# Predicted effects of sequence changes in an antibody against a bdelloid GSKIP domain protein

The target is a GSKIP domain-containing protein from bdelloid rotifers. The site lies mostly on loops: the segment from Leu61 to Tyr66, the stretch from Asn81 to Glu85, and the N-terminal region leading into the helix that carries Phe11.

Target sequence: MNERSGEQGDFLAEAQLAINDVGDGIVAEKNLSKRLNNPDDMSTGYINIKSNSNKEYCIELSLKGYRIVGYHFDDNNQPSNIYYESLQALLTNESKSYVNSFAESLQQKLFATKHQLEQDQDNDDDDDDDKDHNSNSDKQNKE

Starting antibody Fv: VH: EVQLVESGGGLVQPGGSLRLSCAASGFTFSTSVMSWVRQAPGKGLEWVSLIYDDGSANYADSVKGRFIISRDNSKNTLYLQMNSLRAEDTAVYYCARVAFLYPLSVWGQGTTVTVSS VL: DIQLTQSPSFLSASVGDRVTITCRASQGNGTPAAWYQQKPGKAPKLLIYGNTKLQSGVPSRFSGSGSGTEFKLTISSLQPEDFATYYCQQTDNGDRLTFGQGTRLEIK

This is the structural model for those sequences.
């Protein structure tokens, strides 16, 4: 994602793009705040996230970066002083549930890819005992 | 393309005033956050001031009360009014555009202010 | 009011060396860091922003790392054109920009 060098300062549009980059199933709910966002004011964008552990975050995007501003949808009454460079960085640092869900999704993709490669390269009995292991590793696999 | 061109520097006596200008082109000036940064001879970079698109402004403590940052969006021009100048204000003054996460993504070439008797 | 301290203040290295410059913040509440290169007689040039993001047009031998109160600029294979002074930068409370004192890099 290119932040457009900050030239336009359209952070409502950038907030929508950030939501789109959160994978389905990695969080329970993701949307732009209808109450907090003003279509005529592009200097901020507000994002609601509900984690898979049912914790809620309201997140502000501005020139300063991403920060939590509340712990319920549409809540901007508890602004944090901690800013992150991306929505992913914020969720990684603030939500254990996000980290666990992302790691599980990555493991499932790696297992499916490994299984397919083993079938394509190996004509014998392909009983791979690693297929059912669930790793809690935080390793990021790059796409 | 994207350009910032400063002007208005020169030699001035202590206690005097100067107004710097910064002409912007190649980007939407009216929605941009702009900044002044200075560099004394042989020294590092020192932030001076910034101004948001709505005209709200912040200043370094060393210039607060003496310098006034302003903008004219109809002319795509940033200004710095410098009053009660002191020898320690001697520097190259750069105009810069502030981008997402507050880096200074575009810089002008600088204009030199010398405060000397 | 964040103070940024760079180390080393001066560095001499050979072409091809890996060079690392460190920037330390006095407080952990600053925004993600930016890094600048400045050659004599020229305006600074943005290299890295958001701690790790490479500015368009900057060679890939430059990289940024770090978080919290310690940030690093790394040049993986030093080139002759990398002779310059390097500055880190943050903002505290969102509206006051702060620069490090600078690191002068000379090529042996």
């Amino acid at each position: 994602m290119n932040e457009r060098s900050g030239e336009q300062g359209d952070f409502l549009a950038e907030a929508q793009l950030a939501i789109n980059d959160v994978g389905d199933g990695i969080v329970a709910e993701k949307n732009l705040s209808k109450r907090l966002n003003n279509p005529d004011d592009m200097s901020t964008g507000y994002i609601n996230i509900k984690s898979n552990s049912n914790k809620e975050y309201c997140i502000e995007l501005s020139l300063k970066g991403y920060r939590i501003v509340g712990y319920h949808f549409d809540d901007n009454n508890q602004p944090s002083n901690i800013y992150y460079e991306s929505l992913q960085a914020l969720l990684t640092n603030e939500s254990k549930s996000y980290v666990n869900s992302f790691a599980e999704s990555l493991q499932q993709k790696l297992f499916a890819t490994k299984h397919q490669l083993e079938q394509d390269q190996d004509n014998d009995d392909d009983d791979d005992d690693d297929k059912d292991h669930n790793s809690n590793s935080d390793k990021q696999n790059k796409e | 393309e994207v350009q910032l061109v400063e002007s208005g520097g020169g030699l001035v006596q202590p206690g005097g005033s100067l107004r710097l200008s910064c002409a912007a082109s190649g980007f939407t000036f009216s929605t941009s956050v702009m900044s002044w940064v200075r560099q004394a001879p042989g020294k590092g970079l020192e932030w001076v001031s910034l101004i948001y698109d709505d005209g709200s402004a912040n200043y370094a403590d060393s210039v607060k009360g003496r310098f006034i940052i302003s903008r004219d969006n109809s002319k795509n021009t940033l200004y710095l009014q410098m009053n009660s100048l002191r020898a320690e204000d001697t520097a190259v003054y750069y105009c810069a555009r502030v981008a997402f996460l507050y880096p200074l993504s575009v810089w002008g070439q600088g204009t030199t202010v010398t405060v000397s008797s | 009011d964040i103070q940024l301290t760079q180390s080393p203040s001066f560095l001499s290295a050979s072409v091809g060396d890996r060079v690392t410059i460190t920037c330390r913040a006095s407080q952990g509440n600053g925004t993600p860091a930016a890094w600048y290169q400045q050659k004599p007689g020229k305006a600074p040039k943005l290299l890295i922003y958001g701690n790790t993001k490479l500015q368009s047009g900057v060679p890939s031998r430059f990289s940024g790392s770090g978080s919290g109160t310690e940030f690093k600029l790394t040049i993986s294979s030093l080139q002759p054109e990398d002779f310059a002074t390097y500055y880190c930068q943050q903002t505290d409370n969102g509206d006051r920009l702060t620069f490090g004192q600078g690191t002068r890099l000379e090529i042996k």

The prefixes H: and L: mark the antibody's heavy and light chains, and unprefixed residues belong to the target. Numbering runs sequentially along each chain. All structures and effects on binding are a prediction model's estimates, and none is measured. Each round applies changes to the current lead, initially the starting antibody, and is judged against it.

## Round 1

The first round introduces H:Ala99Val/H:Phe100Asp/L:Gly94Ile. In CDR-H3, H:Ala99 grazes Leu63, while H:Phe100 rests against Phe11, Leu61, Ser62, Leu63, Gly65 and Tyr66. L:Gly94, in CDR-L3, brushes Lys64.

The variant is predicted to be a much weaker binder and is dropped. The model cannot place it reliably on the target. Putting a carboxylate into a largely hydrophobic patch is the likeliest cause, although the other changes may contribute.

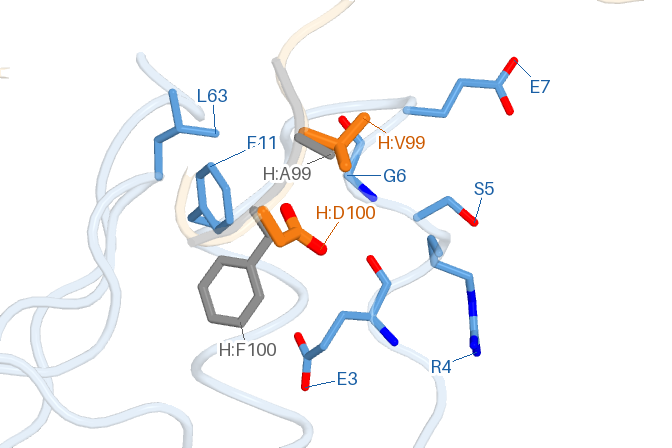
H:Phe100Asp and H:Ala99Val are laid onto the earlier pose near Glu7, Phe11 and Leu63, with old side chains gray, new ones orange and target residues blue. Here and below, any dashes link polar atoms that lie close in one sampled model; the description keeps to bonds found in a majority of the models.

## Round 2

H:Thr31Ser/H:Ser105Asp alters a CDR-H1 threonine that lightly touches Gln8 and a CDR-H3 serine with no stable partner on the target.

The calculation favors the pair, which becomes the current lead. H:Ser31 skims Gln8 and Gly9, and H:Asp105 makes no steady contact, so the contacts leave the gain unexplained.

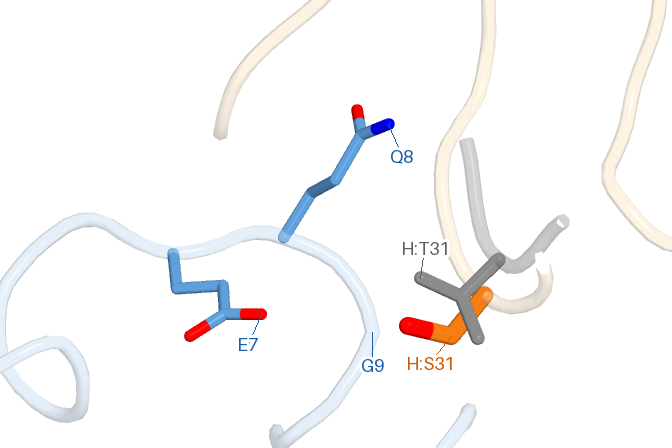
H:Thr31Ser is shown beside Glu7, Gln8 and Gly9.

## Round 3

Next comes H:Gly26Ser/H:Phe27Ile/H:Tyr52Arg. The two CDR-H1 residues have no lasting target contact, and H:Tyr52, in CDR-H2, just reaches Leu63.

These changes are expected to hurt and are not kept. The antibody shifts, H:Ser26 hydrogen-bonds to Glu7, H:Ile27 grazes it, and H:Arg52 finds no partner. Position 27 commonly supports the CDR-H1 fold, so a disturbed loop may outweigh the new bond.

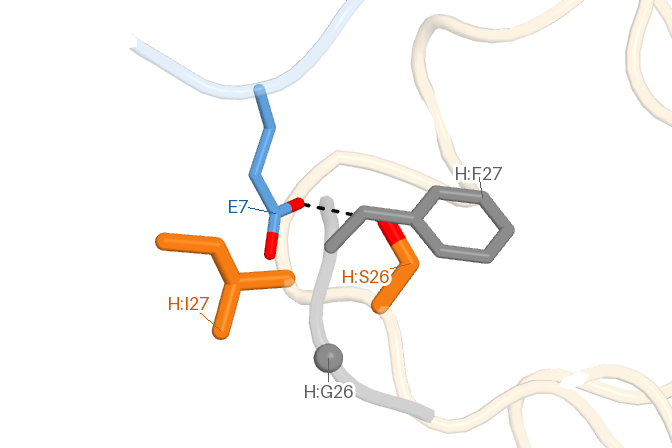
H:Gly26Ser and H:Phe27Ile appear near Glu7, with the old antibody laid onto the new pose.

## Round 4

In H:Tyr102Phe/H:Pro103Lys/L:Asn29Thr, only the tyrosine starts with steady contacts, lying against Leu63 and Lys64.

The combination is predicted to improve binding and takes over as the current lead. In a shifted pose, H:Phe102 retains both partners and H:Lys103 forms a salt bridge with Glu7. CDR-L1 also engages: L:Thr29 meets Asn81, L:Thr31 meets Lys64, and L:Pro32 lies on Tyr83 and Tyr84. The broader footprint plausibly explains the gain, which cannot be assigned to one change.

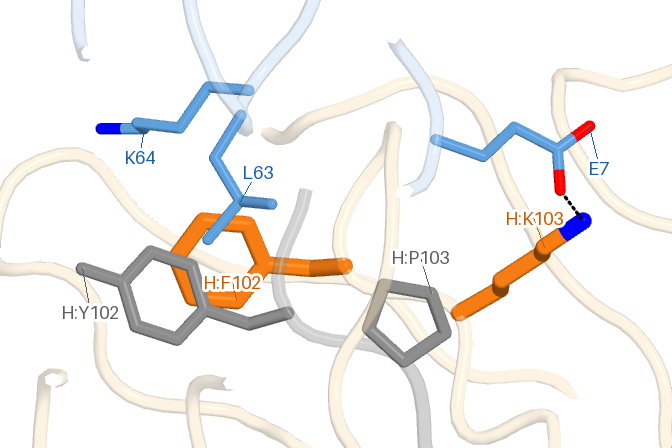
H:Tyr102Phe and H:Pro103Lys are drawn with Glu7, Leu63 and Lys64.

## Round 5

H:Ser31Trp/H:Leu101Trp places tryptophan at two positions. H:Ser31 has only a glancing contact with Gln8, whereas H:Leu101 packs against Glu85 and shares a main-chain hydrogen bond with Leu63.

The calculation strongly disfavors the variant, and the lead stands. No trustworthy pose emerges. An indole at position 101 may be too bulky to let the backbones pair, though the one at 31 could also interfere.

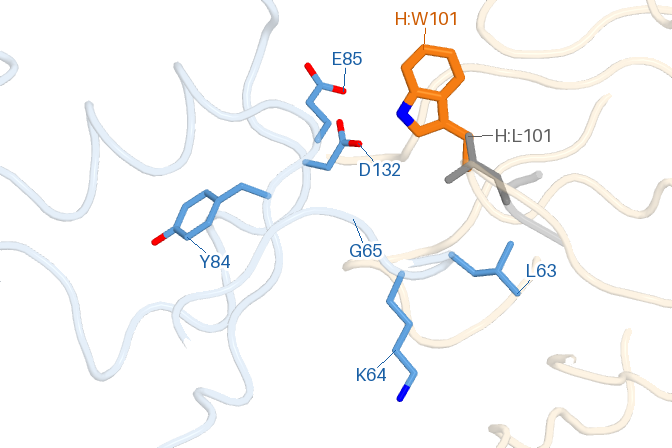
H:Leu101Trp is shown with Leu63, Lys64, Gly65, Tyr84 and Glu85.

## Round 6

This round tests H:Ala99Gly/L:Gly28Thr. The alanine lightly contacts Glu7 and Leu63, and the CDR-L1 glycine brushes Asn81.

A weaker binder is expected, so both changes are discarded. H:Gly99 still grazes Leu63, but L:Thr28 is out of contact. As the pose moves, L:Thr29 and L:Asn93 leave Asn81, and L:Thr31 leaves Lys64. Either a looser CDR-H3 or a reshaped CDR-L1 could be responsible.

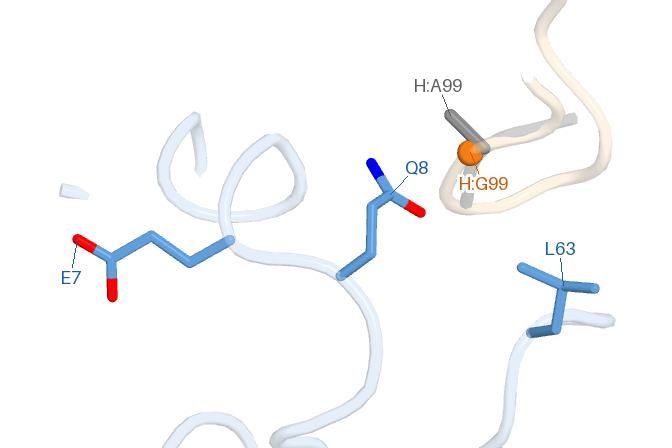
H:Ala99Gly is drawn near Glu7, Gln8 and Leu63.

## Round 7

L:Gln27Asn/L:Gly28Leu changes neighbors in CDR-L1. The glutamine has no regular target contact, and the glycine only skims Asn81.

Predicted binding is essentially unchanged, and the lead is retained. L:Asn27 stays free, and L:Leu28 touches Asn81 just as lightly. Both positions seem peripheral, and glycine is evidently not required at 28.

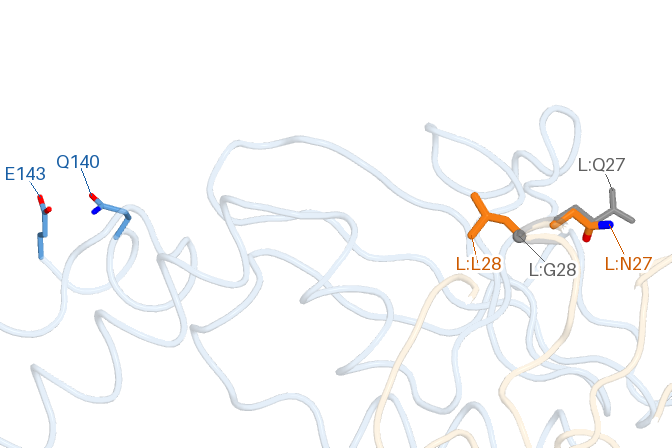
L:Gln27Asn and L:Gly28Leu appear with Gln140 and Glu143.

## Round 8

With L:Thr29Asn/L:Asp95Glu, the threonine against Asn81 reverts to its starting identity, and the CDR-L3 aspartate that forms a salt bridge with Lys64 is lengthened.

The pair is predicted to impair binding severely and is rejected. Neither new residue holds a target contact. The pose shifts, separating H:Phe100 from Leu63, L:Thr31 from Lys64 and L:Pro32 from Tyr83. Since the charge is conserved, side-chain geometry probably matters at one or both positions.

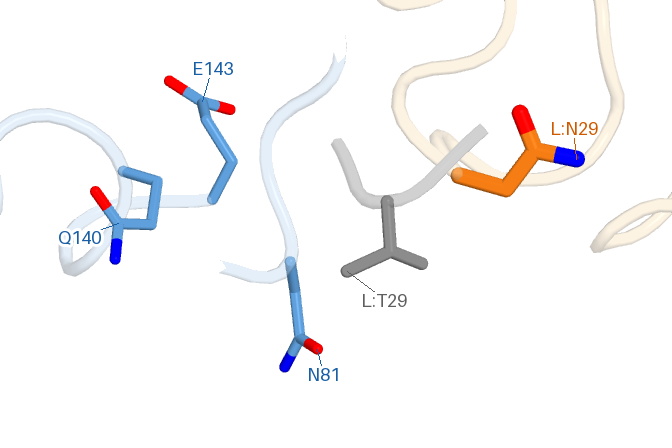
L:Thr29Asn is shown with Asn81, Gln140 and Glu143.

## Round 9

H:Ser31Ile/H:Arg97Leu/L:Asp95Arg replaces two residues that graze Gln8 and reverses the charge paired with Lys64.

The calculation rates the variant about level with the lead, which stays. L:Arg95 has no partner, and in a new pose the H:Phe100–Leu63, L:Thr29–Asn81 and L:Thr31–Lys64 contacts disappear. In exchange, H:Ile31 packs against Gly9, Asp10 and Met42, and H:Leu97 against Gln8. H:Phe100 gains a main-chain hydrogen bond to Glu7, while H:Asp105 pairs with Arg4 and hydrogen-bonds to Gln8. These gains, mostly near the target's N-terminus, appear to offset the losses.

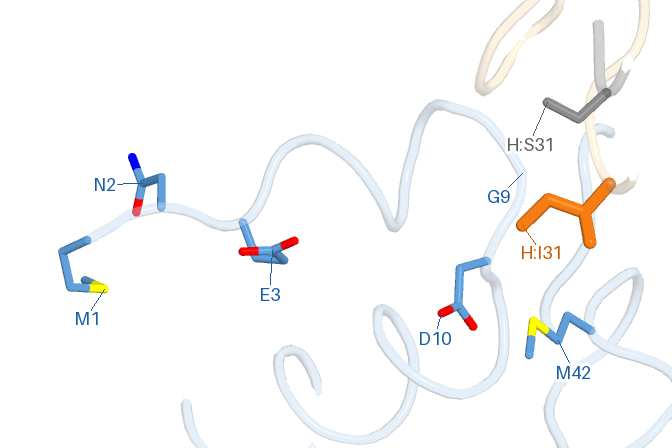
H:Ser31Ile is drawn with Met1, Asn2, Glu3, Gly9, Asp10 and Met42.

## Round 10

Both residues changed in H:Val33Leu/H:Leu101Ile engage Leu63, the CDR-H1 valine through packing and the leucine through its backbone. The leucine also lies against Glu85.

Although conservative, the changes are expected to hurt badly and are abandoned. The model settles on no dependable pose. A longer side chain at 33 may crowd Leu63, or β-branching at 101 may disturb the backbone pairing.

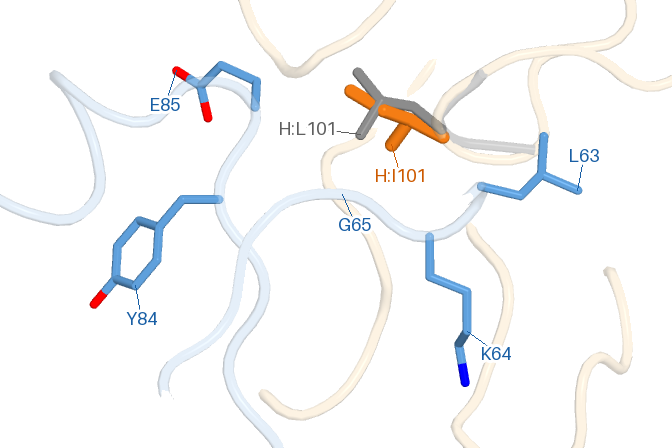
H:Leu101Ile appears with Leu63, Lys64, Gly65, Tyr84 and Glu85.

## Round 11

H:Ser31Tyr/H:Phe102Trp enlarges the serine that brushes Gln8 and the ring that covers Leu63 and Lys64.

This variant is expected to be a far weaker binder, leaving the lead in place. Its position on the target is uncertain. Tryptophan may overfill a space that accepts tyrosine or phenylalanine. However, this is also the second poor prediction with an aromatic residue at 31, where isoleucine is tolerated.

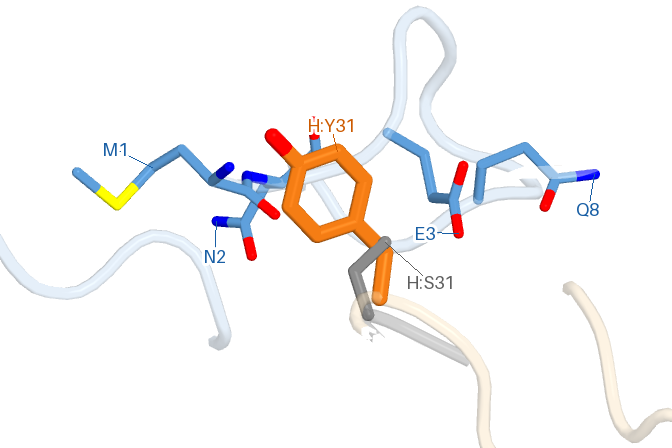
H:Ser31Tyr is laid onto the earlier pose beside Met1, Asn2, Glu3 and Gln8.

## Round 12

H:Phe100Asp/L:Gly28Thr combines two changes seen separately before. The phenylalanine now contacts Phe11, Leu61, Leu63 and Gly65, and the glycine grazes Asn81.

The pair is heavily disfavored by the calculation and is set aside. As in round 1, no credible pose is found. Because the variant with L:Thr28 in round 6 still docks, suspicion falls mainly on the loss of the aromatic ring.

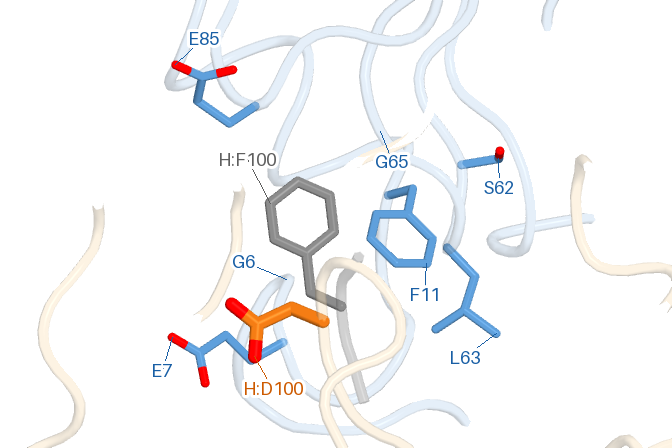
H:Phe100Asp is laid onto the earlier pose among Glu7, Phe11, Ser62, Leu63 and Gly65.

## Round 13

L:Ala33Val/L:Thr91Val introduces valine into CDR-L1 and CDR-L3, at positions without steady target contacts.

The changes are expected to help, and the variant becomes the current lead. L:Val33 remains away from the target, and L:Val91 only brushes Lys64. Direct contacts explain little, but better packing beneath the loops might steady them.

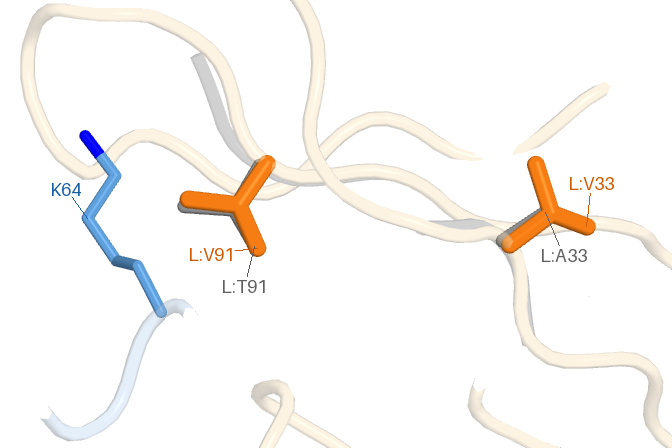
L:Ala33Val and L:Thr91Val are shown with Lys64.

## Round 14

In L:Thr31Phe/L:Asn93Tyr, aromatic residues replace a threonine lying against Lys64 and Tyr83 and an asparagine lying against Asn81.

The model predicts much weaker binding, and the pair is not adopted. L:Phe31 keeps both partners, but L:Tyr93 merely grazes Lys64. The pose shifts, breaking the H:Phe100–Leu63, L:Thr29–Asn81 and L:Pro32–Tyr84 contacts. Glu7 gains a salt bridge with H:Lys103 but also approaches the like-charged H:Asp105. The added bulk probably displaces the light chain.

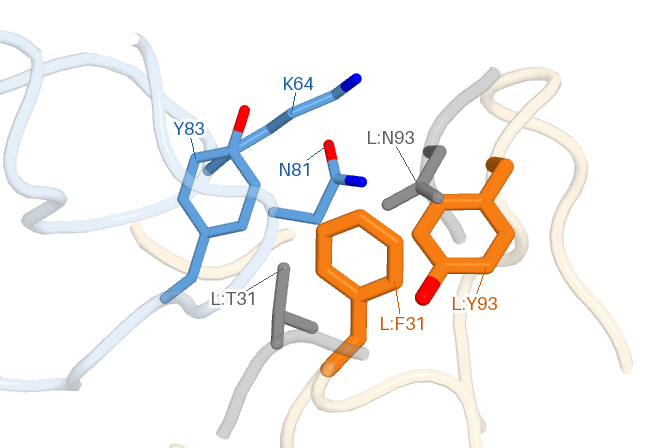
L:Thr31Phe and L:Asn93Tyr are drawn with Lys64, Asn81 and Tyr83.

## Round 15

The changes here are H:Arg97Asp/H:Phe102Ser/L:Gly50Ile. The arginine rests on Gly6 and hydrogen-bonds to its backbone, the phenylalanine covers Leu63 and Lys64, and the CDR-L2 glycine skims Glu85.

Together they are predicted to impair binding greatly, so the lead is unchanged. The model offers no reliable placement. Serine would uncover Leu63, aspartate would add negative charge near Glu7, and isoleucine might crowd Glu85, but these effects cannot be separated.

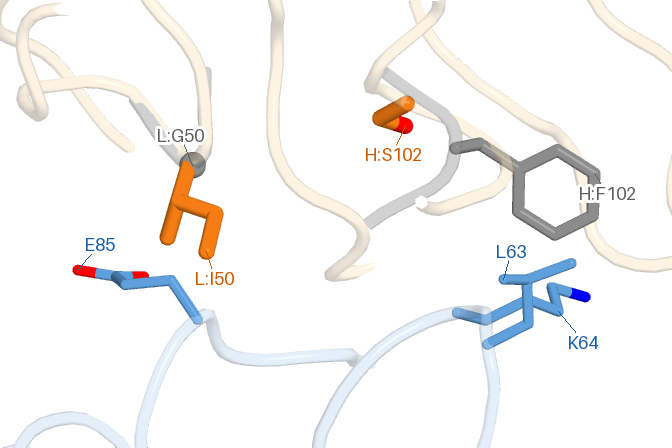
L:Gly50Ile and H:Phe102Ser are laid onto the earlier pose near Leu63, Lys64 and Glu85.

## Round 16

L:Asn51Arg/L:Lys53Arg alters two CDR-L2 residues at Glu85, which the asparagine touches lightly and the lysine more fully.

The changes make no appreciable difference to predicted binding and are not carried forward. L:Arg51 packs against Glu85 and forms a salt bridge with it, while L:Arg53 hydrogen-bonds to its backbone. Exposed ion pairs often repay little beyond their desolvation cost, and the renewed approach of H:Asp105 to Glu7 may cancel any gain.

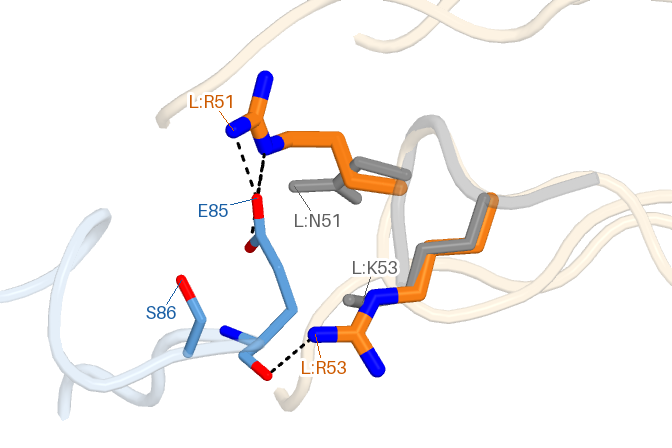
L:Asn51Arg and L:Lys53Arg appear beside Glu85 and Ser86.

## The final design

The best design is the lead from round 13, carrying H:Thr31Ser/H:Tyr102Phe/H:Pro103Lys/H:Ser105Asp/L:Asn29Thr/L:Ala33Val/L:Thr91Val. It is predicted to bind far better than the starting antibody, although confidence in its modelled interface is only moderate.

Final sequence: VH: EVQLVESGGGLVQPGGSLRLSCAASGFTFSSSVMSWVRQAPGKGLEWVSLIYDDGSANYADSVKGRFIISRDNSKNTLYLQMNSLRAEDTAVYYCARVAFLFKLDVWGQGTTVTVSS VL: DIQLTQSPSFLSASVGDRVTITCRASQGTGTPVAWYQQKPGKAPKLLIYGNTKLQSGVPSRFSGSGSGTEFKLTISSLQPEDFATYYCQQVDNGDRLTFGQGTRLEIK

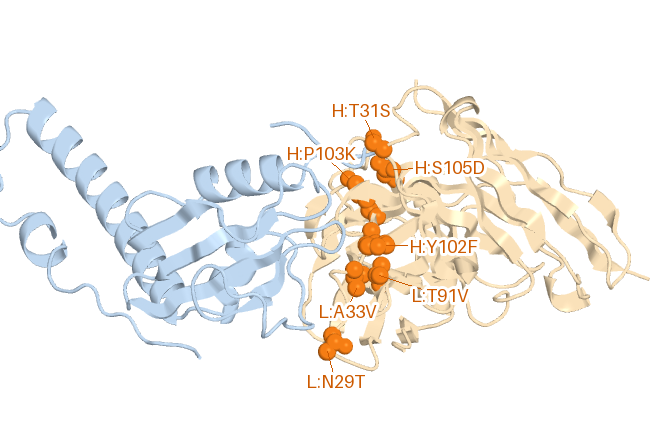
The whole final complex shows the target in pale blue, the antibody in pale orange, and side chains that differ from the start as orange spheres.

## What the target asks of a binder

The predictions favor a closely fitted hydrophobic center around Leu63. H:Phe100 supplies a ring for Phe11, Leu61, Leu63, Gly65 and Tyr66. H:Val33 and H:Phe102 flank Leu63, and H:Leu101 pairs with its backbone. Polar contacts border this center, with H:Arg97 and H:Asp105 hydrogen-bonding to the Gly6 backbone.

On the light chain, the model prefers compact side chains: L:Thr29 and L:Asn93 at Asn81, L:Thr31 at Lys64 and Tyr83, and L:Pro32 along Tyr83 to Glu85. L:Asp92 makes a backbone hydrogen bond to Lys64, and L:Asp95 provides a salt bridge whose loss can apparently be offset elsewhere. The valines at L:33 and L:91 may give support from beneath.

Because every round combines changes, the warnings about single positions remain inferences. The calculations argue against aspartate at H:100, replacement of H:Val33 or H:Leu101, tryptophan or serine at H:102, and aromatic residues at H:31, L:31 or L:93. Extra positive charge at Glu85 brings no predicted benefit, and new contacts appear to help only when the existing fit around Leu63, Lys64 and Asn81 survives.